# An antibody Fv against PHLOEM PROTEIN 2-LIKE A1

## The target and its site

The target was Protein PHLOEM PROTEIN 2-LIKE A1 from Triticinae, possibly a single domain of the full protein.

Target sequence: MGTALSRLCPCCFGSPAAPAATITERSTSTTSDKTQPERPTKKHWVDEKGNSCFMLLPRGLSIAWAEDPSYWAWLPPPPGEGSDGNAAGEEVAELKNVWSLEVNGKLELSQLTPGATYEVAFEVMLKQGCAGWQVPVDLQLELPGARAQGRKESMEKKARGQWLPLKVGDVEVEKGQQGGELVVTMSQDGGHWKSGLVVRGIRIAPKT

The site was a face of strands bordered by tryptophan-bearing loops, and the binder was an antibody Fv with heavy and light variable domains.

Starting design: VH: EVQLVESGGGLVQPGGSLRLSCAASEFTFGQYYMSWVRQAPGKGLEWVSVISLRRFKYYADSVKGRFTISRDNSKNTLYLQMNSLRAEDTGVYYCARLDYSSFEYWGQGTLVTVSS VL: DIQMTQSPSSLSASVGDRVTITCQASQDIYSFLNWYQQKPGKAPKLLIFDTSSNHTGVPSRFSASGSGTDFTFTISSLQPEDIATYYCHQFSSHSFTFGQGTRLEIK

Modelled complex:
């Protein structure tokens, strides 16, 4: 386990990254492309009740046209604004212009703590000067063997310049859940240009 | 360098079925919407279907209920299952990548002929 | 599906002529329209995207404009290599629709 940040964990191995309660996963395919540095894709920590909690980071999401710099900008997170502190190389995704928005995240259900009820939410910001948010976004949570949870989220009157949760739905994993993935989607299928949405990730943590 | 290569075309009787494939390379396939566009001999282009990154599928009215678009992102492959084929389905079927708003990259097409 | 009607269906023009092709949508598509060129035996090729923007490498003699339901594509000085069929294409909805095409010949 890590090093140097041993205030809560005295196991100092010389690899201090996040605080001992937070683990940052990184791309597993870095050996095939040396021009693509490893990027953080997911953060994991344990809350006060012993439940596993997650933030799916934008580099771990499937984002339509993410590779086109005309449509998405990949930026370091603003200093001091993250709720969990920022991992080295962590990025946010800023929408430059799209007419069709689609962002997907997934998490293996076996990683969730049985018995806890989890809230699933995108964490986003609408920048000052954003455009095209008079049409709602569609939010959907899919679970194996359960009804999909879907809702339309109005963006028009949301505060600009601050991080906001977009609640997608809830999930509870029963003891003995064998497998499968939850899939989380934010989409808006066109008809007008949209700009100025910043995606920080998808938080999957117990309801408070 | 985007490459799209269609296969699976051929001669089939009315009411028959075919499955088309499109092998994609030289881009991150799973981050693009993909489409089929067809063209009857001597006629214009007709959009057939588009698929989002994983689950949303849209079809032209002329093929709804008979055709199914799908993709396998682990194999970089787009599919079109065509059932209950009719003579008017005859044509060259192009695989095209949807570059946000436009079909910038096209395959060379695969011919489907529906006749008795 | 949104219907796209191109005019004319075909035309012949001389080298150096100004050529105009129009496309009319059955409902408001705002500015979500592209133009394609298809030469015989070839896959289509994107010329104009988002109503009026020339794709990379497309000569400046090609231009386009419009909004709402009425769109225009122009070749300012026709060249021999411009023999092709031209298509408009709307993308304002989940259904993408092409016009029926305009066959252009050189006389």
């Amino acid at each position: 386990m890590g090093t140097a940040l041993s205030r809560l964990c005295p196991c100092c191995f010389g690899s201090p990254a996040a605080p001992a309660a937070t683990i940052t996963e990184r791309s597993t395919s870095t050996t095939s492309d040396k021009t693509q540095p490893e990027r953080p894709t997911k953060k994991h920590w344990v809350d006060e009740k012993g439940n596993s909690c997650f933030m799916l980071l934008p580099r771990g999401l499937s984002i339509a046209w993410a590779e086109d710099p005309s449509y998405w900008a990949w930026l370091p997170p603003p200093p001091g604004e993250g709720s969990d502190g920022n991992a080295a190389g962590e990025e946010v995704a800023e929408l430059k212009n799209v007419w069709s928005l689609e962002v997907n995240g997934k998490l293996e259900l076996s990683q969730l703590t049985p018995g806890a009820t989890y809230e699933v939410a995108f964490e986003v910001m609408l920048k000052q000067g954003c455009a095209g948010w008079q049409v709602p976004v569609d939010l959907q949570l899919e679970l194996p063997g359960a009804r999909a949870q879907g809702r339309k989220e109005s963006m028009e009157k949301k505060a600009r310049g601050q991080w906001l949760p977009l609640k997608v739905g809830d999930v509870e994993v029963e003891k003995g859940q064998q497998g499968g993935e939850l899939v989380v989607t934010m989409s808006q299928d066109g008809g007008h240009w949209k700009s100025g949405l910043v995606v920080r990730g998808i938080r999957i943590a117990p309801k408070t | 360098e985007v490459q799209l290569v269609e296969s699976g075309g051929g001669l089939v009787q009315p009411g028959g079925s075919l499955r088309l494939s499109c092998a994609a390379s030289e881009f991150t396939f799973g981050q693009y919407y993909m489409s089929w566009v067809r063209q009857a001999p001597g006629k214009g282009l007709e959009w057939v279907s588009v698929i989002s990154l994983r689950r949303f599928k849209y079809y032209a009215d002329s093929v709804k209920g008979r055709f199914t678009i799908s993709r396998d992102n682990s194999k970089n492959t787009l599919y079109l299952q065509m059932n209950s084929l009719r003579a008017e389905d005859t044509g060259v079927y192009y695989c095209a990548r949807l570059d946000y708003s436009s079909f910038e990259y096209w395959g060379q097409g695969t011919l489907v002929t529906v006749s008795s | 599906d949104i219907q796209m009607t191109q005019s004319p269906s075909s035309l012949s023009a001389s080298v150096g002529d100004r050529v105009t092709i129009t496309c009319q949508a059955s409902q408001d598509i705002y500015s979500f329209l592209n133009w394609y060129q298809q030469k015989p035996g070839k896959a289509p090729k994107l010329l104009i995207f988002d109503t009026s923007s020339n794709h990379t490498g497309v000569p400046s003699r090609f231009s386009a404009s419009g909004s709402g339901t009425d769109f225009t594509f122009t070749i300012s000085s026709l060249q021999p290599e411009d023999i092709a069929t031209y298509y408009c294409h709307q993308f304002s909805s989940h259904s993408f629709t092409f016009g029926q095409g305009t066959r252009l010949e050189i006389k």

All structures and binding effects described here were predicted by computation, and none was observed in an experiment. Residues are numbered sequentially along each chain, without an antibody numbering scheme.

In the starting model, heavy CDR-H1 lay along the target loop carrying W65 and E67. CDR-H2 covered the strand face around target E102, N104 and E142 and reached D189. CDR-H3 and the light chain gathered around target W99 and W193. Each candidate was made from, and compared with, the best design up to that point, called the parent sequence.

## The light-chain loops and the edge of CDR-H1

Light H94N was predicted to bind more weakly than the parent sequence. The CDR-L3 histidine had rested against target D189 and hydrogen-bonded to its backbone, whereas asparagine only grazed target W99, D189 and G190. Light F32 also lost contact with target G191 and H192, and heavy L98 lost its packing against target W65. The smaller side chain probably could not hold this edge of the site as closely.

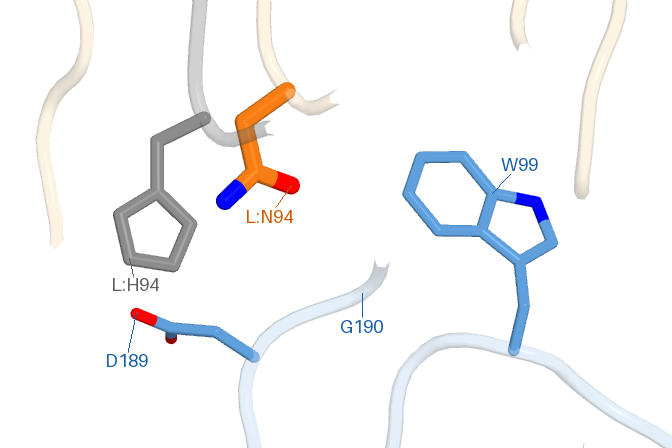
Light H94N beside target W99, D189 and G190, with the old side chain in gray, the new one in orange and target residues in blue. Each close-up shows one of several predicted models, with close polar atoms joined by dashes; a bond that most other predictions lack is treated as absent in the text.

Predicted binding improved with light I29N, which became part of the parent sequence. Neither residue at this CDR-L1 position made a lasting contact with the target. Elsewhere, heavy Y33 settled against target A64, W99 and S100 while giving up its hydrogen bond to E102, and heavy R55 lost its packing and salt bridge with target E142. An indirect effect through loop shape was plausible, but the contacts did not explain the gain.

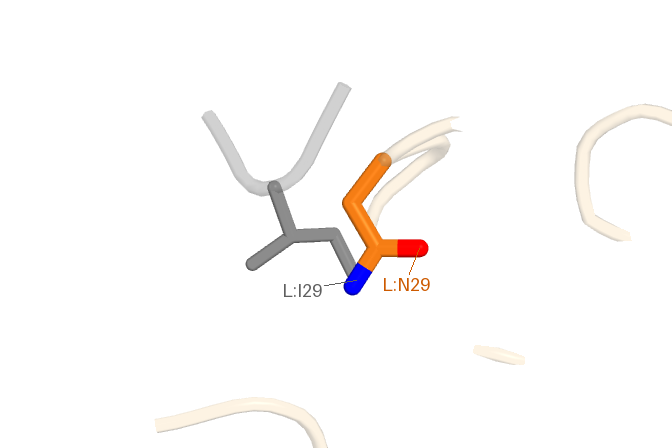
Light I29N, with no target residue close enough to be drawn.

Heavy T28Y left predicted binding essentially unchanged and was not kept. The CDR-H1 threonine had hydrogen-bonded to target E67, and tyrosine found no steady partner, which suggested that this bond contributed little.

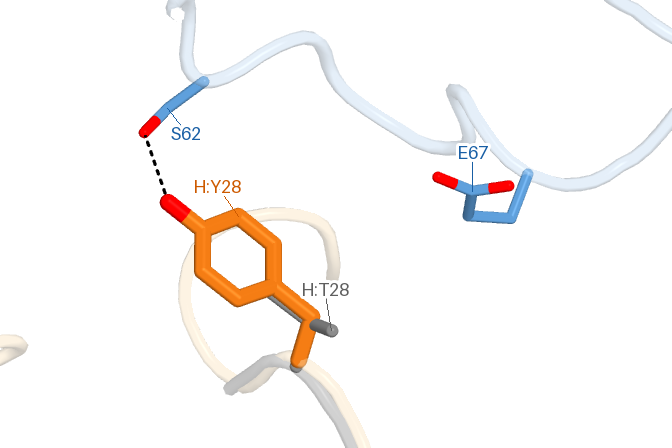
Heavy T28Y near target S62 and E67.

## The tryptophan patch and the strand face

Heavy L53K + heavy F56T + heavy Y100R was strongly disfavored by the calculation. In the parent sequence, heavy L53 had lain against target S62, I63, A64 and E102, and heavy F56 against target S187 and D189. Heavy Y100 had nestled among target Y71, V98, W99 and W193, with hydrogen bonds to N97 and W99. The candidate could not be placed reliably on the target, so its contacts were unknown. Trading so much nonpolar surface for charged or small polar groups may have been the cause, but no single mutation could be blamed.

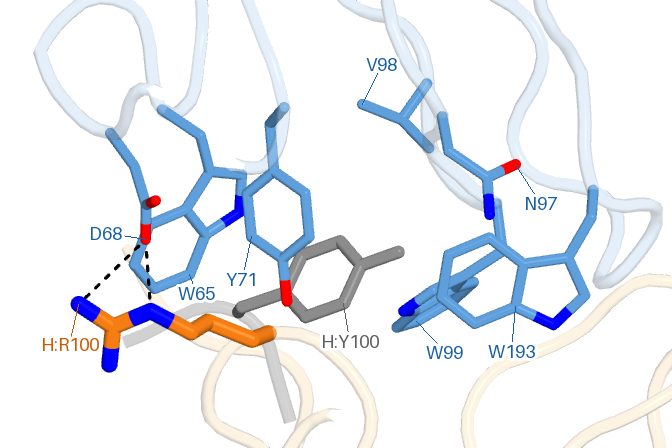
Heavy Y100R with target residues including Y71, V98, W99 and W193.

With light F32N, predicted affinity fell. The CDR-L1 phenylalanine had leaned on target W193, while asparagine made no persistent contact. A short amide was probably a poor substitute for an aromatic ring against the broad surface of tryptophan.

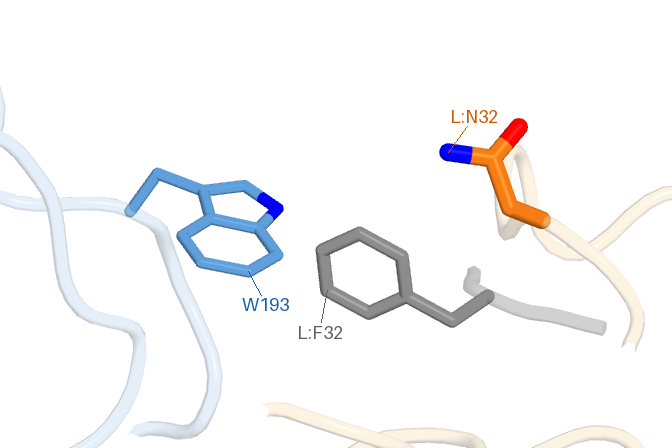
Light F32N beside target W193.

The candidate heavy R54N + light F91Y + light H94G was predicted to bind far more weakly. At heavy position 54 in CDR-H2, asparagine kept the backbone hydrogen bond to target E102 and the contact with N104, and added a hydrogen bond to T185. It lacked arginine's salt bridge to target E142 and its packing against V183. Light Y91 still met target W99, as phenylalanine had, but light G94 lost the histidine's hold on target D189. The losses at the two acidic residues were the likeliest causes, although their shares could not be separated.

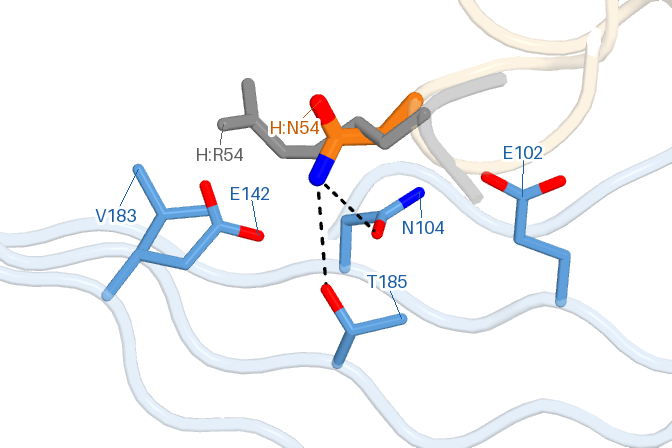
Heavy R54N among target E102, N104, E142, V183 and T185.

Heavy R54G on its own reduced predicted binding. Glycine only brushed target E102 and made none of arginine's contacts with N104, V183 or E142. Neighboring heavy R55 also lost its backbone hydrogen bond and packing with target E102. Arginine therefore seemed to supply both reach and a complementary charge, and the flexibility of glycine may have loosened the loop as well.

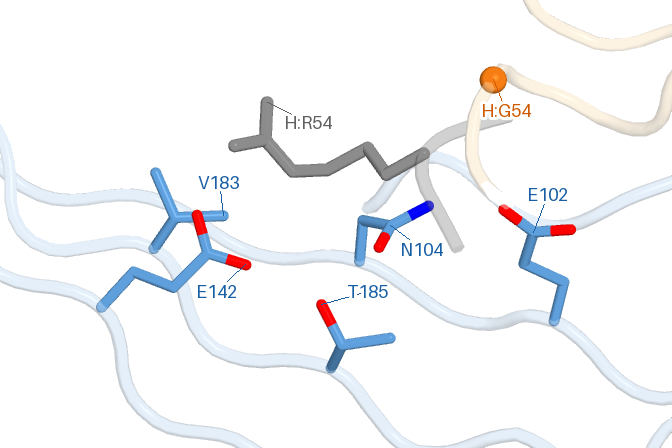
Heavy R54G with target E102, N104, E142, V183 and T185.

## CDR-H3 and the region around target D189

Heavy D99N was favored by the calculation and joined light I29N in the parent sequence. The CDR-H3 aspartate had made only glancing contact with target W65, whereas asparagine hydrogen-bonded to target Y71. Light F32 gained contact with target W99, although heavy Y33 drew away from target A64 and W99 and heavy Y100 lost its backbone hydrogen bond to W99. The amide kept the residue's size, added a donor and removed a negative charge, which may have suited a target loop carrying E67 and D68.

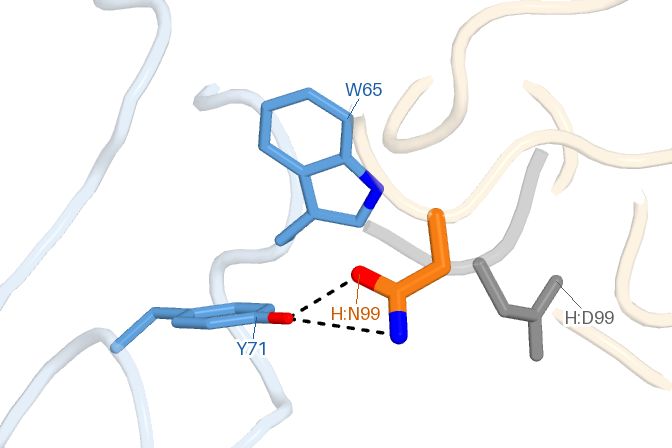
Heavy D99N beside target W65 and Y71.

Predicted affinity fell steeply for heavy R54G + heavy Y58W + light H94N. No trustworthy bound arrangement emerged. In the parent sequence, heavy R54 had gripped the strand face, while heavy Y58 and light H94 both touched target D189. The glycine and asparagine mutations had each been disfavored alone in earlier backgrounds, so their costs may have compounded. The effect of the tryptophan remained unknown.

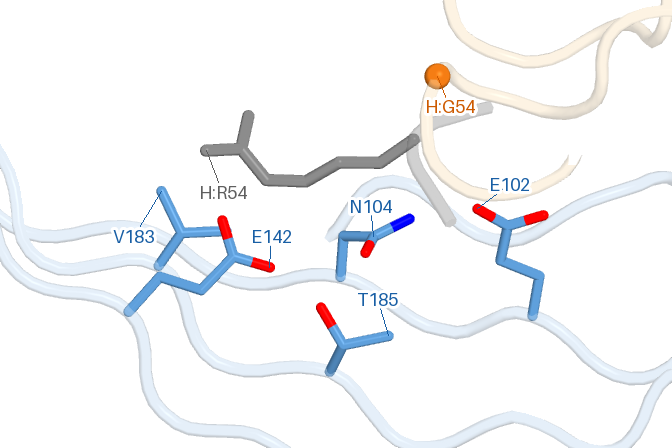
Heavy R54G, one of this candidate's mutations, with target E102, N104, E142, V183 and T185.

Heavy Y58R greatly reduced predicted binding. The CDR-H2 tyrosine had both hydrogen-bonded to target D189 and lain against it. Arginine instead formed a salt bridge with D189 and a hydrogen bond to its backbone. Farther away, heavy Y33 and L98 gained packing, but heavy N99 lost its bond to target Y71, heavy Q31 its contact with target E67, and light F32 its contact with target W99. The new charge pair apparently did not make up for the missing ring and the wider rearrangement.

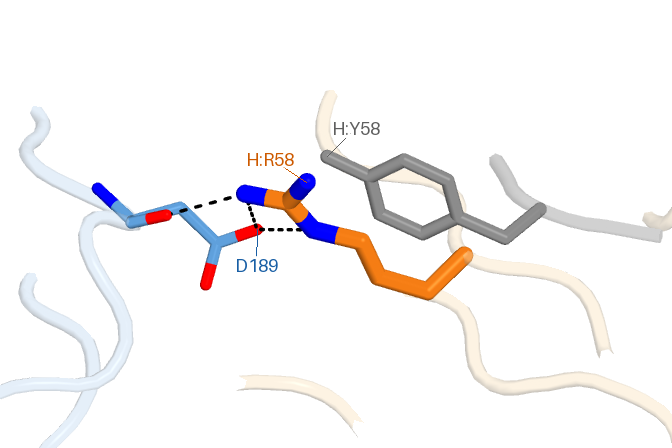
Heavy Y58R next to target D189.

## The rim and center of the site

The calculation disfavored heavy T28E + heavy R54L + light H94Y. Heavy E28 engaged target T30 in place of E67, and light Y94 hydrogen-bonded to target S100 instead of resting on D189. Heavy L54 retained only the contact with target N104. Heavy R55 took over the salt bridge to target E142 but let go of E102. Removing heavy R54 was a plausible cost, given the glycine result, though this candidate did not isolate it.

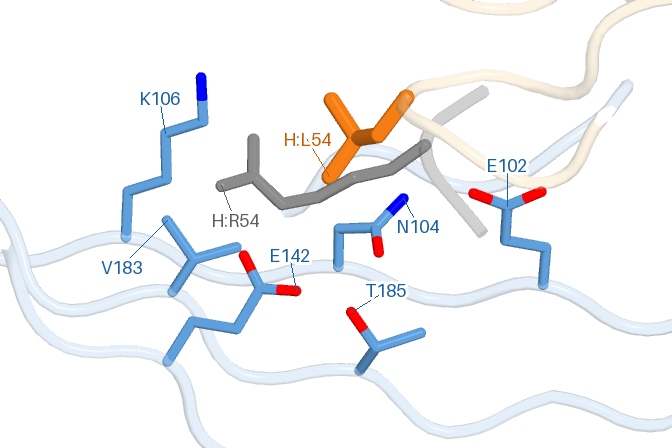
Heavy R54L among target E102, N104, K106, E142, V183 and T185.

Weaker binding was predicted for heavy Q31Y + heavy F56K + light F32P. In CDR-H1, heavy Y31 preserved the main-chain hydrogen bond with target W65 and the contact with E67, and also reached A66. Heavy K56 replaced aromatic packing with a hydrogen bond to target S187 and a salt bridge to D189. Light P32 touched target W99 but no longer W193. The backbones of heavy R54 and R55 released target E102, which bonded to heavy Y33 and L53 instead. Losing the phenylalanine rings may have outweighed the added polar contacts.

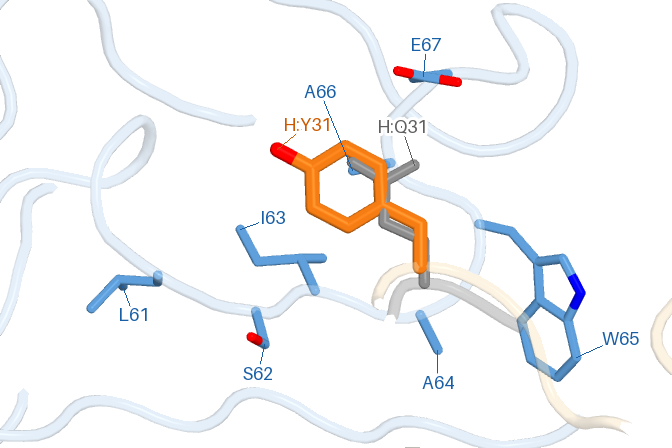
Heavy Q31Y along the target segment from L61 to E67.

Light S93R brought a large fall in predicted affinity. The CDR-L3 serine had no regular contact with the target, and arginine merely skimmed target G190. Contacts were gained elsewhere, including a hydrogen bond from light H94 to target D189, so the contact pattern did not account for the result.

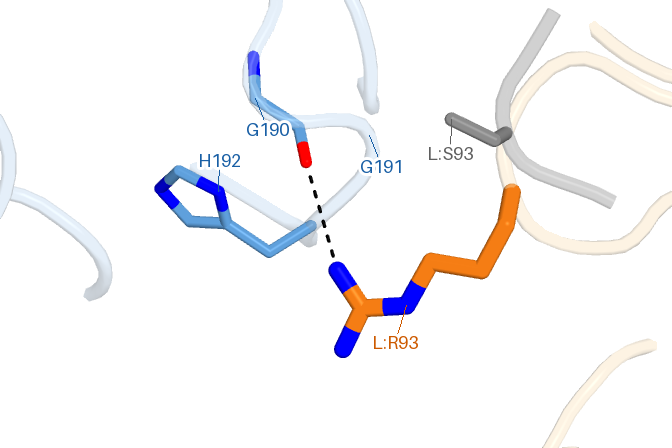
Light S93R near target G190, G191 and H192.

Heavy S52N was predicted to bind much more weakly. Asparagine kept the hydrogen bond that the CDR-H2 serine had made to target E102 and also pressed against that residue. However, heavy R54 and R55 lost their backbone hydrogen bonds to E102, and R55 traded its packing there for a salt bridge with target E142. The extra bulk probably disturbed the close fit of the loop around the glutamate.

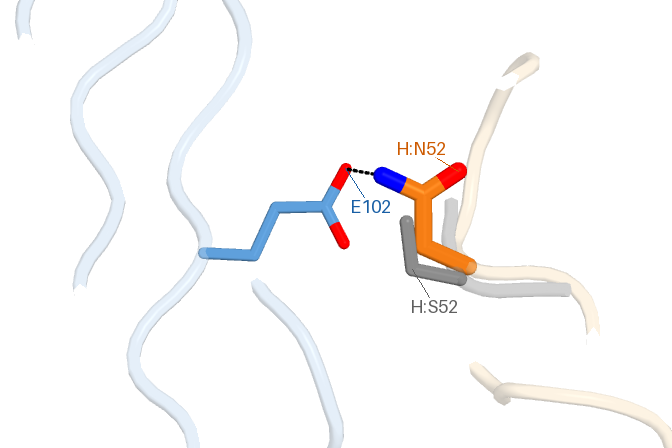
Heavy S52N beside target E102.

Heavy Q31N + heavy Y100N + light S31A was predicted to bind more tightly, and all three mutations were kept. Heavy N31 retained glutamine's contacts with target W65 and E67 and added hydrogen bonds to S62, E67 and the backbone of I63. Heavy N100 stayed against target Y71 and W193, gave up tyrosine's packing with W65 and W99, and gained contact with V98 and a hydrogen bond to the W99 backbone. Light A31 met target W99, where serine had made no stable contact.

Nearby, heavy N99 switched its hydrogen bond from target Y71 to D68, and light F32 left target W99. The short amides may have matched the polar groups of the target loops while alanine covered part of the tryptophan, but the gain could be credited only to the set.

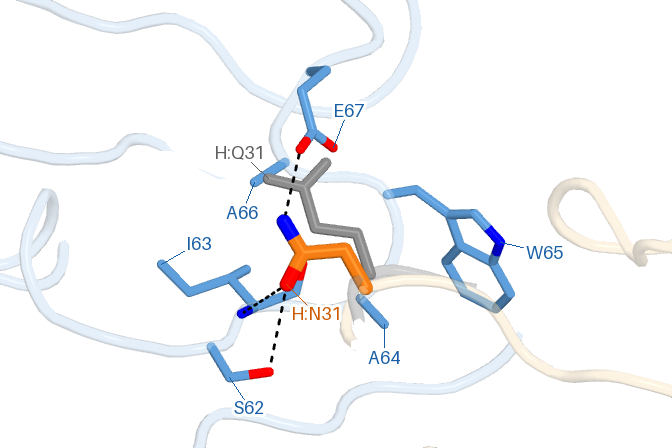
Heavy Q31N along target S62, I63, A64, W65, A66 and E67.

## The whole interface

The best design carried heavy Q31N + heavy D99N + heavy Y100N + light I29N + light S31A. It was predicted to bind far more tightly than the starting design, and its interface was modelled with confidence.

Final design: VH: EVQLVESGGGLVQPGGSLRLSCAASEFTFGNYYMSWVRQAPGKGLEWVSVISLRRFKYYADSVKGRFTISRDNSKNTLYLQMNSLRAEDTGVYYCARLNNSSFEYWGQGTLVTVSS VL: DIQMTQSPSSLSASVGDRVTITCQASQDNYAFLNWYQQKPGKAPKLLIFDTSSNHTGVPSRFSASGSGTDFTFTISSLQPEDIATYYCHQFSSHSFTFGQGTRLEIK

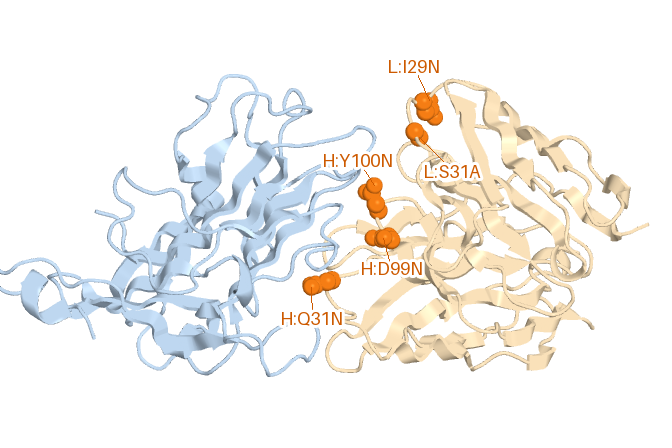
The final complex, with the target in pale blue, the binder in pale orange and the side chains that differ from the start as orange spheres.

On the strand face, the predictions favored CDR-H2 with its starting sequence. A small serine at heavy 52 appeared to let the backbones of heavy R54 and R55 bond to target E102, while arginine at heavy 54 spanned target N104, V183 and E142. Around target D189, they favored ring-bearing side chains: tyrosine at heavy 58 and histidine at light 94. Heavy L53 and F56 also supplied packing, but were changed only in combinations.

At the target's loops, the predictions favored phenylalanine at light 32 against target W193, and neutral asparagine over aspartate at heavy 99. Asparagines at heavy 31 and 100 and alanine at light 31 were favored as a group, so heavy 100 did not have to be aromatic in that setting. Asparagine at light 29 was favored without a direct contact, and heavy 28 tolerated tyrosine.

The predictions argued against replacing heavy R54 or light H94, enlarging heavy S52, removing the ring of light F32, and placing arginine at heavy 58 or light 93. Although the site was rich in acidic residues, added positive charge and new salt bridges were poor guides to predicted affinity. The favored designs kept the fit around target E102, D189 and W193 and offered short, neutral hydrogen-bonding side chains to the neighboring loops.